# Nanobody variants against a bacterial PilZ domain-containing protein

Target, a bacterial PilZ domain-containing protein: MLREKRRFTRVEINLFVSIYLYQIETYRTGWLANISTGGCFLPLDGEFTVGEECHLTITVGEGLETDTFSVSGQVVRIDSSGVGIQFHNDSEQQNQKLEKIISQHASSS

Starting nanobody, numbered sequentially along its chain: QVQLQESGGGLVQAGGSLRLSCAASGRTSGIFRMGWFRQAPGTEREFVAAINVAGGTTYYADSVKGRFTISIDKAKNTVYLQMNSLKPEDTAVYYCAALAAIPGRPPEKYWGQGTQVTVSS

Computed backbone of the complex, before any changes:
Amino acid sequence: MLREKRRFTRVEINLFVSIYLYQIETYRTGWLANISTGGCFLPLDGEFTVGEECHLTITVGEGLETDTFSVSGQVVRIDSSGVGIQFHNDSEQQNQKLEKIISQHASSS
Amino acid sequence: QVQLQESGGGLVQAGGSLRLSCAASGRTSGIFRMGWFRQAPGTEREFVAAINVAGGTTYYADSVKGRFTISIDKAKNTVYLQMNSLKPEDTAVYYCAALAAIPGRPPEKYWGQGTQVTVSS
């Protein structure tokens, strides 16, 4: 059996997200299921296409004082449980921001 | 586009309990988090508690942990704050707040008109 090793560690996270889908020119909203510095998974159904460019706006922060983090990406996986997004631009600055978000909001240690 | 109506405030003796309610109406489908702030005269507003509509994750200020409990009835778009072991320091106007999704923009924050809670010694 071949083992597939992810480039980035995925953690479970429950953050609200808005996703813009460039090909069909519409927004979807939902909740992340997991995230890493390289991508995320959204348990959303609907009309997604592998290869579609997208822009995510993630609401971060606890309580009622919140901020947003935005990242562009591409749909890379669609299955019966949702959609996987790979992020563009894995700069050190973006990675550091994502690591901070993950450390602040992960549901497991 | 979202209206929030608080109820349940009043006068109570120290050590007593109150339950606040906040009903959301209007364009509520985008609301993903609801909660409470409070403000005493001469002070800045203070976060009290919040709850995610999906999944029910809760957040509390340290000053109220163990004494206050936030809950939600999703069918009624109504959030509740059960306040136990009340202290004179809890005296404030309590404001309901809701975060609503605006596609492609930061969330919009909506406020209620406030309900007075007074805790006498």

All structures and binding outcomes here are computed predictions, not laboratory measurements.

1. What does F32L + Y59K + A101D do to the starting design? Binder Phe32 in CDR1 rests against target Phe16, Trp31 and Thr59, Tyr59 in CDR2 meets target Glu62 and Gly63, and Ala101 in CDR3 touches target Phe16. Prediction: The variant scores far below the start and has no reliable modelled placement. Losing aromatic packing or putting a charge beside target Phe16 could be responsible, but these effects cannot be separated.

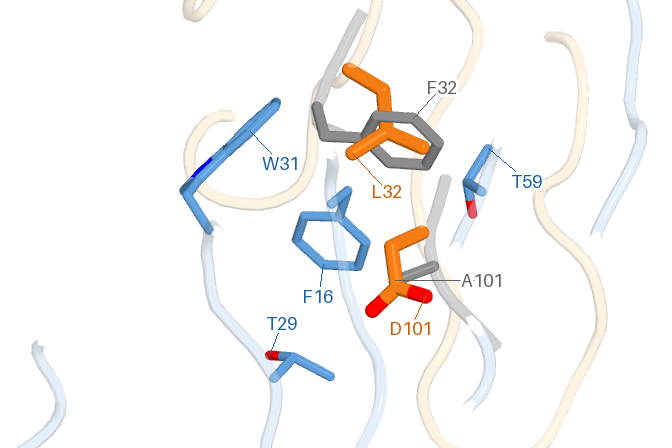
F32L and A101D near target Phe16, Trp31 and Thr59, with old side chains gray, new ones orange and target residues blue. Dashes in these pictures mark polar contacts in a single prediction; some don't hold up in repeat predictions, and the text doesn't count them.

2. How does A50V + A54S fare? In CDR2, binder Ala50 lies against target Gly63 and Leu64, and Ala54 against target Trp31. Prediction: This is a poorer predicted binder than the start, and its position on the target is uncertain. Valine may crowd the target loop, or the polar serine may suit the tryptophan ring less well.

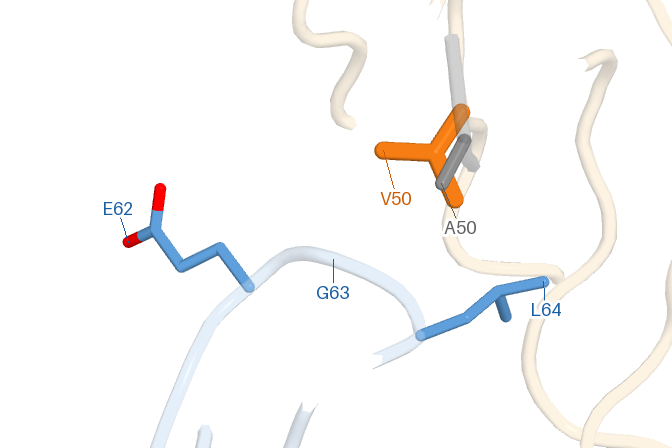
A50V beside target Glu62, Gly63 and Leu64.

3. What follows from R33K + A54G + G104I? Binder Arg33 in CDR1 hydrogen-bonds to the backbone of target Gly61 and Gly63 and touches Leu64. Binder Ala54 meets target Trp31, while the backbone of Gly104 in CDR3 hydrogen-bonds to target Ser18. Prediction: The variant scores about level with the start and is not kept. Lys33 retains only the Gly63 bond, Gly54 hardly reaches Trp31, and Ile104 trades the Ser18 bond for packing against target Tyr20 and His55. Gains and losses may cancel, though contacts also shift elsewhere.

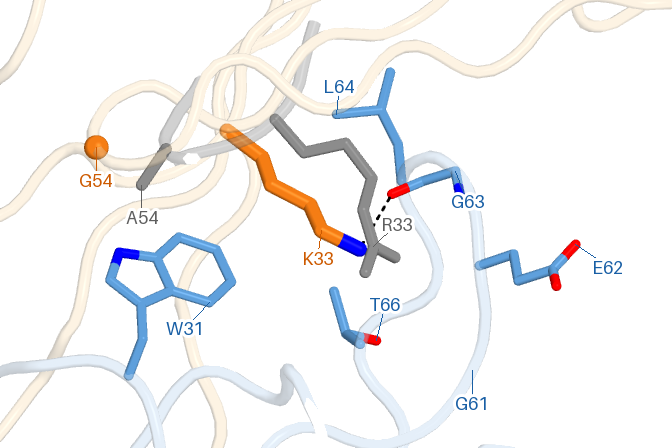
R33K and A54G with target Trp31, Gly61, Gly63 and Leu64.

4. What happens with F32G alone? It removes the binder ring that sits against target Phe16, Trp31 and Thr59. Prediction: The result falls far below the start, with no dependable bound arrangement. This single replacement shows that Phe32 matters to the modelled complex, probably because it fills an aromatic patch, although glycine may also loosen CDR1.

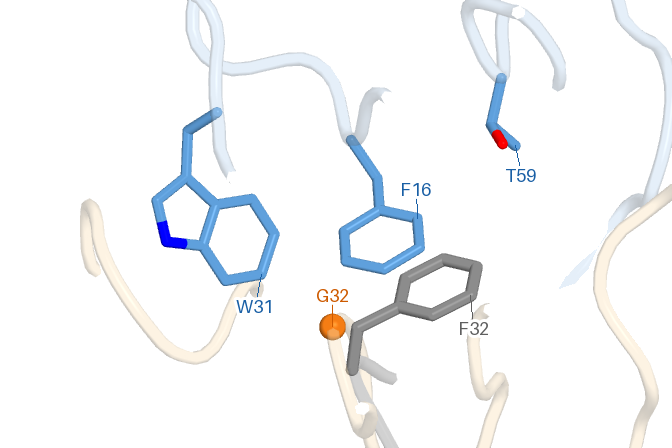
F32G facing target Phe16, Trp31 and Thr59.

5. Where does F32L + R33H + P103I stand? Binder Phe32 covers the aromatic patch, Arg33 bonds to target Gly61 and Gly63, and Pro103 in CDR3 leans on target Tyr27. Prediction: It is a far poorer predicted binder than the start and cannot be placed with confidence. Leucine lacks a flat ring, histidine lacks arginine's reach, and isoleucine lacks proline's backbone restraint. Any of these could contribute.

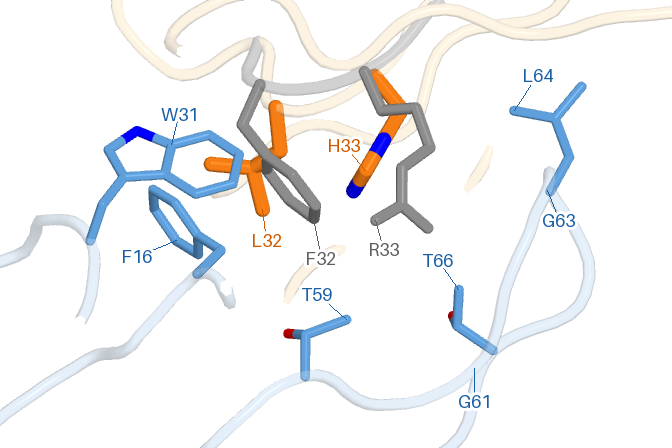
R33H and F32L, overlaid on the earlier design's pose, near target Phe16, Trp31, Gly61 and Gly63.

6. What is the effect of G104L? Binder Gly104 has no side chain and meets target Ser18 through a backbone hydrogen bond. Prediction: This variant scores above the start and becomes the best design so far. Leu104 lies against target Tyr20, Tyr22 and His55, while the Ser18 bond and the contact between binder Pro107 and target Thr59 disappear. Covering those rings with a nonpolar side chain probably outweighs the losses.

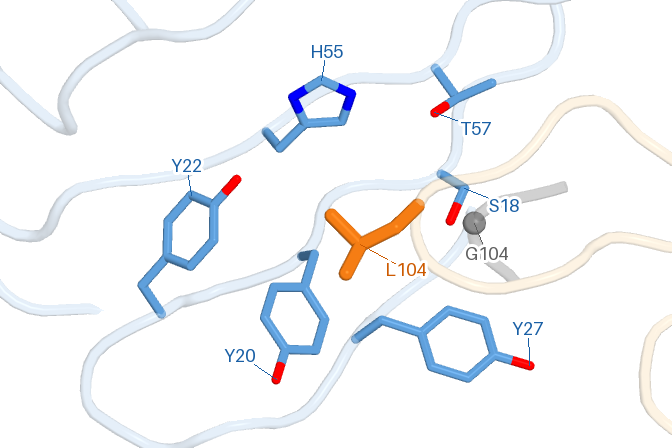
G104L among target Ser18, Tyr20, Tyr22 and His55.

7. With Leu104 carried forward, how does F32S + P106A compare? Binder Phe32 contacts target Phe16, Trp31 and Thr59, and Pro106 in CDR3 contacts target Thr68. Prediction: It scores far below the best design so far, and no trustworthy complex emerges. A small polar serine probably leaves the aromatic patch uncovered, consistent with F32G, though losing the proline may add to the cost.

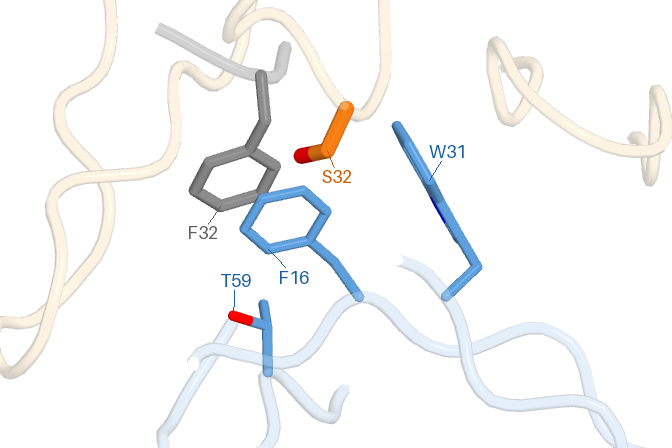
F32S beside target Phe16, Trp31 and Thr59.

8. What comes of R33K + L104G? Binder Arg33 bonds to the backbone of target Gly61 and Gly63, and Leu104 covers target Tyr20, Tyr22 and His55. Prediction: The pair gives a poorer predicted binder than the best design so far. Lys33 still touches Gly63 and Leu64 but bonds only to Gly63, and Gly104 merely grazes target Ser18 and Tyr27. Undoing the leucine gain could explain the drop, so the lysine's share is unclear.

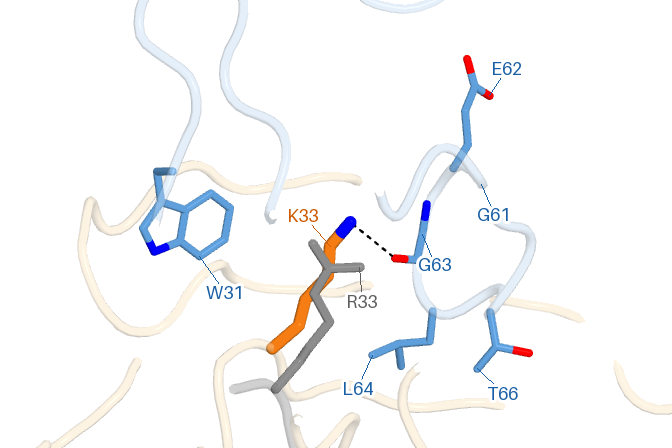
R33K at the target loop containing Gly61, Gly63 and Leu64.

9. How does R33Q + A101I + P106E turn out? Binder Arg33 holds the target loop at Gly61, Gly63 and Leu64, while Ala101 touches target Phe16 and Pro106 touches target Thr68. Prediction: The variant lands far below the best design so far, with its binding geometry unresolved. Glutamine may miss arginine's bonds, isoleucine may crowd Phe16, or glutamate may be unwelcome near the acidic target loop.

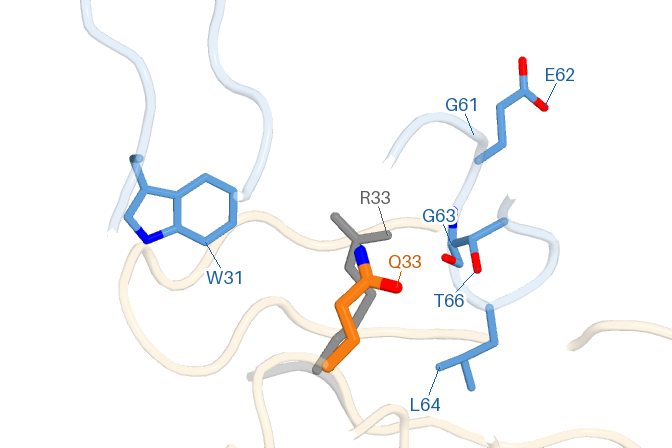
R33Q near target Gly61, Glu62, Gly63 and Leu64.

10. What does N52R + P103F bring? Binder Asn52 in CDR2 sits against target Trp31, and Pro103 against target Tyr27. Prediction: This is a much poorer predicted binder than the best design so far. No reliable contacts are available to explain why. Both new side chains are larger and may not fit, and removing proline could reshape CDR3.

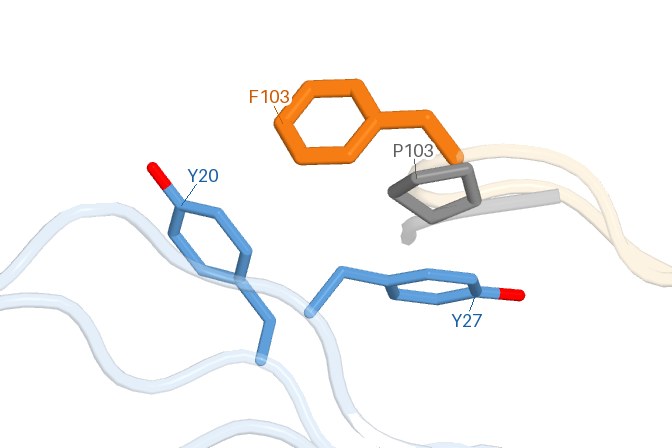
P103F with target Tyr20 and Tyr27.

11. How does the design respond to G55I + Y59L? In CDR2, binder Gly55 makes no consistent target contact, while Tyr59 lies along target Glu62 and Gly63. Prediction: The variant scores above the best design so far, and both replacements are carried forward. Ile55 reaches target Trp31, and Leu59 keeps only the Glu62 contact. Binder Arg33 and Ala97 gain contacts with target Glu62 and Leu64, respectively, while binder Ala50 loses target Gly63. Added nonpolar cover on Trp31 is a plausible cause, though neither replacement is tested alone.

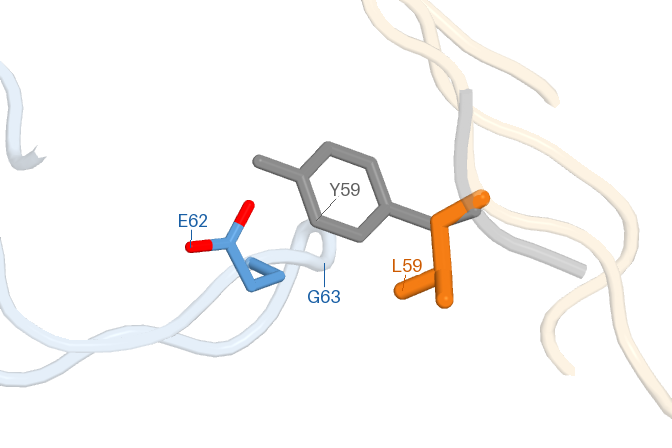
Y59L beside target Glu62 and Gly63.

12. What results from N52D + A54G + L59Y? Binder Asn52 and Ala54 both touch target Trp31, and Leu59 touches target Glu62. Prediction: This is a better predicted binder than the best design so far and takes its place. Asp52 stays against Trp31, Gly54 has no lasting contact, and Tyr59 again spans Glu62 and Gly63. The preceding contact shifts at binder Arg33, Ala50 and Ala97 reverse. Restoring tyrosine while keeping Ile55 may be what helps, but the new charge or added flexibility could also contribute.

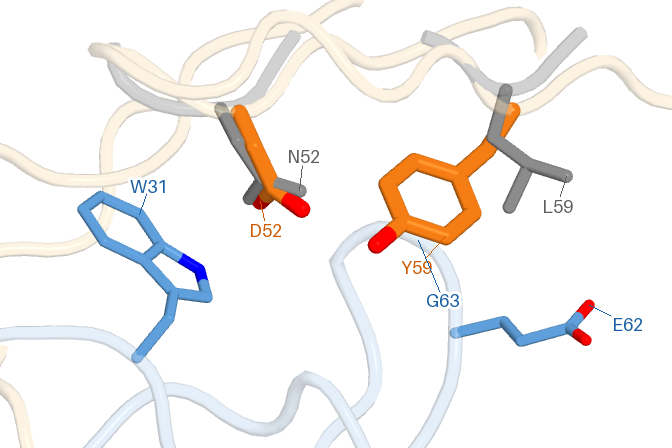
L59Y and N52D with target Trp31, Glu62 and Gly63.

13. Where does R33Q + Y59E + P106S fall? Binder Arg33 bonds to target Gly61 and Gly63, Tyr59 rests on target Glu62 and Gly63, and Pro106 meets target Thr68. Prediction: It scores far below the best design so far, without a convincing placement. Glu59 might repel target Glu62, and glutamine may again fail to hold the loop backbone, but no single cause is isolated.

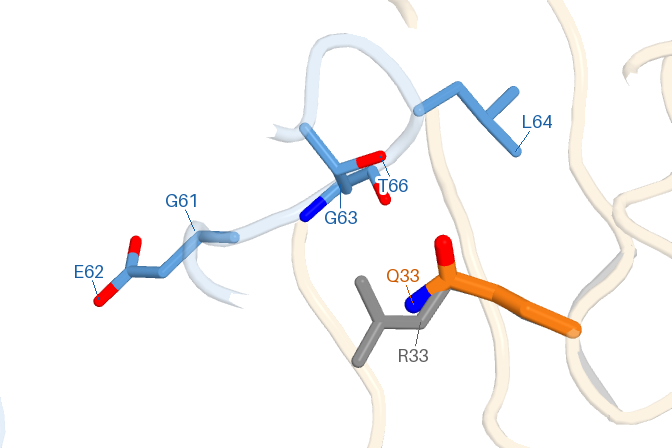
R33Q, overlaid on the earlier design's pose, near target Gly61, Glu62, Gly63 and Leu64.

14. What does G35Y do? Binder Gly35, at the end of CDR1, only brushes target Leu64. Prediction: A far poorer predicted binder than the best design so far results, and its docking is uncertain. Target Leu64 is already surrounded by binder Arg33, Phe37, Phe47, Ala50 and Leu99, so a tyrosine probably takes up space it needs or disturbs the nanobody's own packing.

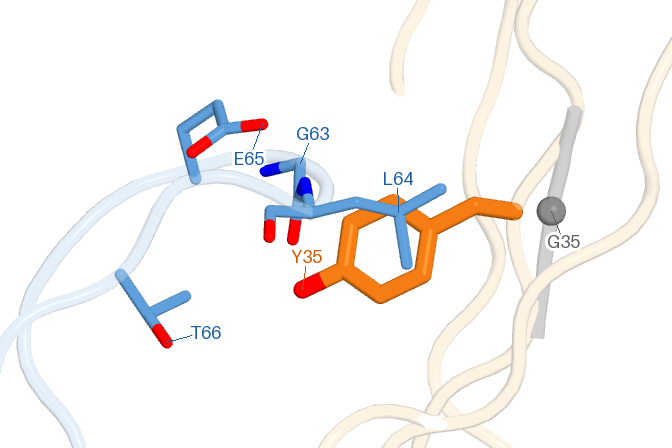
G35Y, overlaid on the earlier design's pose, beside target Gly63, Leu64, Glu65 and Thr66.

15. How does L104G fare by itself? In the current design, binder Leu104 contacts target Tyr20 and His55. Prediction: The variant scores below the best design so far. Gly104 only skims target Ser18 and Tyr27, and other contacts are unchanged. This supports the inference that leucine's packing on the target rings is what makes it useful.

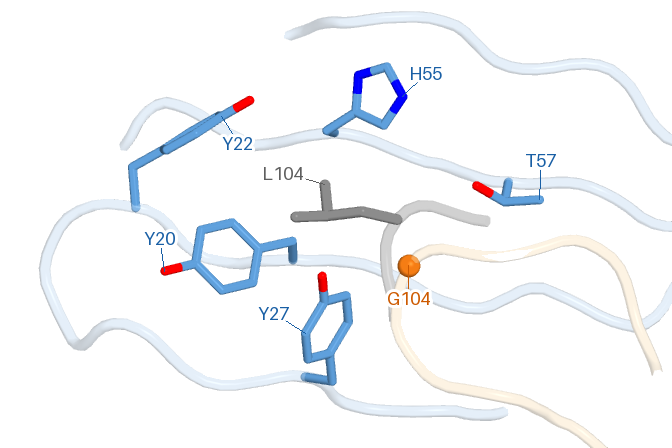
L104G near target Tyr20, Tyr22, Tyr27 and His55.

16. What about L104Y? It puts an aromatic ring where binder Leu104 meets target Tyr20 and His55. Prediction: Tyrosine makes a poorer predicted binder than the best design so far. Tyr104 touches target Tyr20, Tyr22 and His55 and hydrogen-bonds to Tyr22, so the contacts alone do not explain the decline. Leucine's shape may fit more comfortably, or burying the hydroxyl may cost more than its bond returns.

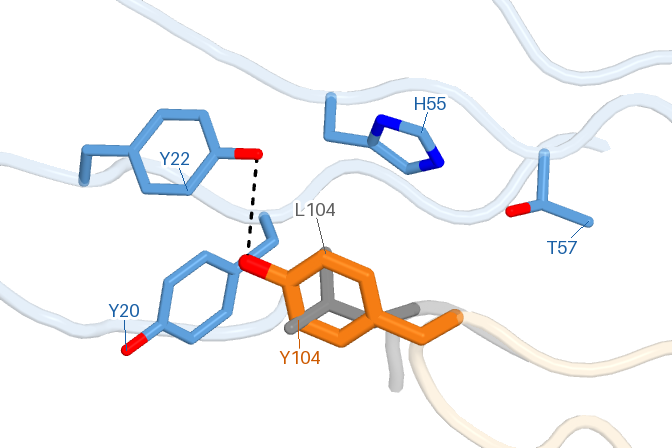
L104Y among target Tyr20, Tyr22, His55 and Thr57.

The best design overall is variant 12: QVQLQESGGGLVQAGGSLRLSCAASGRTSGIFRMGWFRQAPGTEREFVAAIDVGIGTTYYADSVKGRFTISIDKAKNTVYLQMNSLKPEDTAVYYCAALAAIPLRPPEKYWGQGTQVTVSS

It carries N52D + A54G + G55I + G104L and scores far above the starting nanobody. Its interface is predicted with moderate confidence.

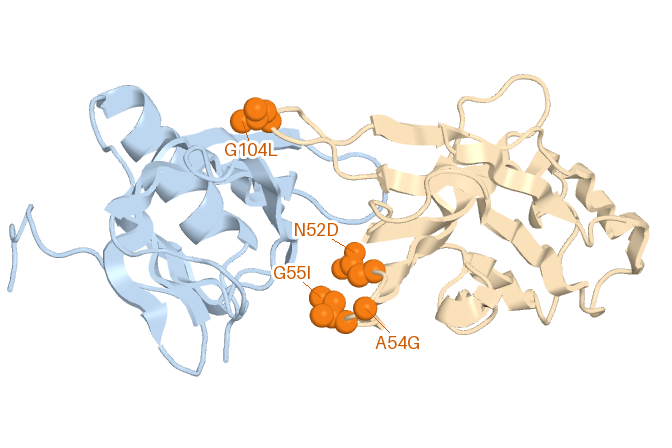
The whole final complex, with the target pale blue, the binder pale orange and side chains that differ from the start as orange spheres.

The predictions favor a binder that holds the target loop from Gly61 to Glu65 while covering the aromatic residues on the target's strands. At the loop, binder Arg33 supplies backbone hydrogen bonds, Tyr59 covers target Glu62 and Gly63, and Phe37, Phe47, Ala50 and Leu99 form a nonpolar seat for target Leu64. Binder Lys109 bonds to the Leu64 backbone and forms a salt bridge with target Glu65. The roles of Phe37, Phe47, Leu99 and Lys109 rest on modelled contacts alone, since none is replaced.

On the strands, the predictions favor binder Phe32 against target Phe16, Trp31 and Thr59, and leucine over glycine or tyrosine at binder position 104, against target Tyr20 and His55. Nonpolar Ile55 on target Trp31 is also favored, along with Asp52 and Gly54, though only as parts of combined replacements.

The clearest things to avoid in the binder are stripping the side chain from Phe32 and putting a bulky ring at Gly35. Every variant that replaces Pro103 or Pro106, or shortens Arg33 to glutamine or histidine, also scores far lower, although always alongside other changes. Extra contacts alone do not ensure a better predicted binder.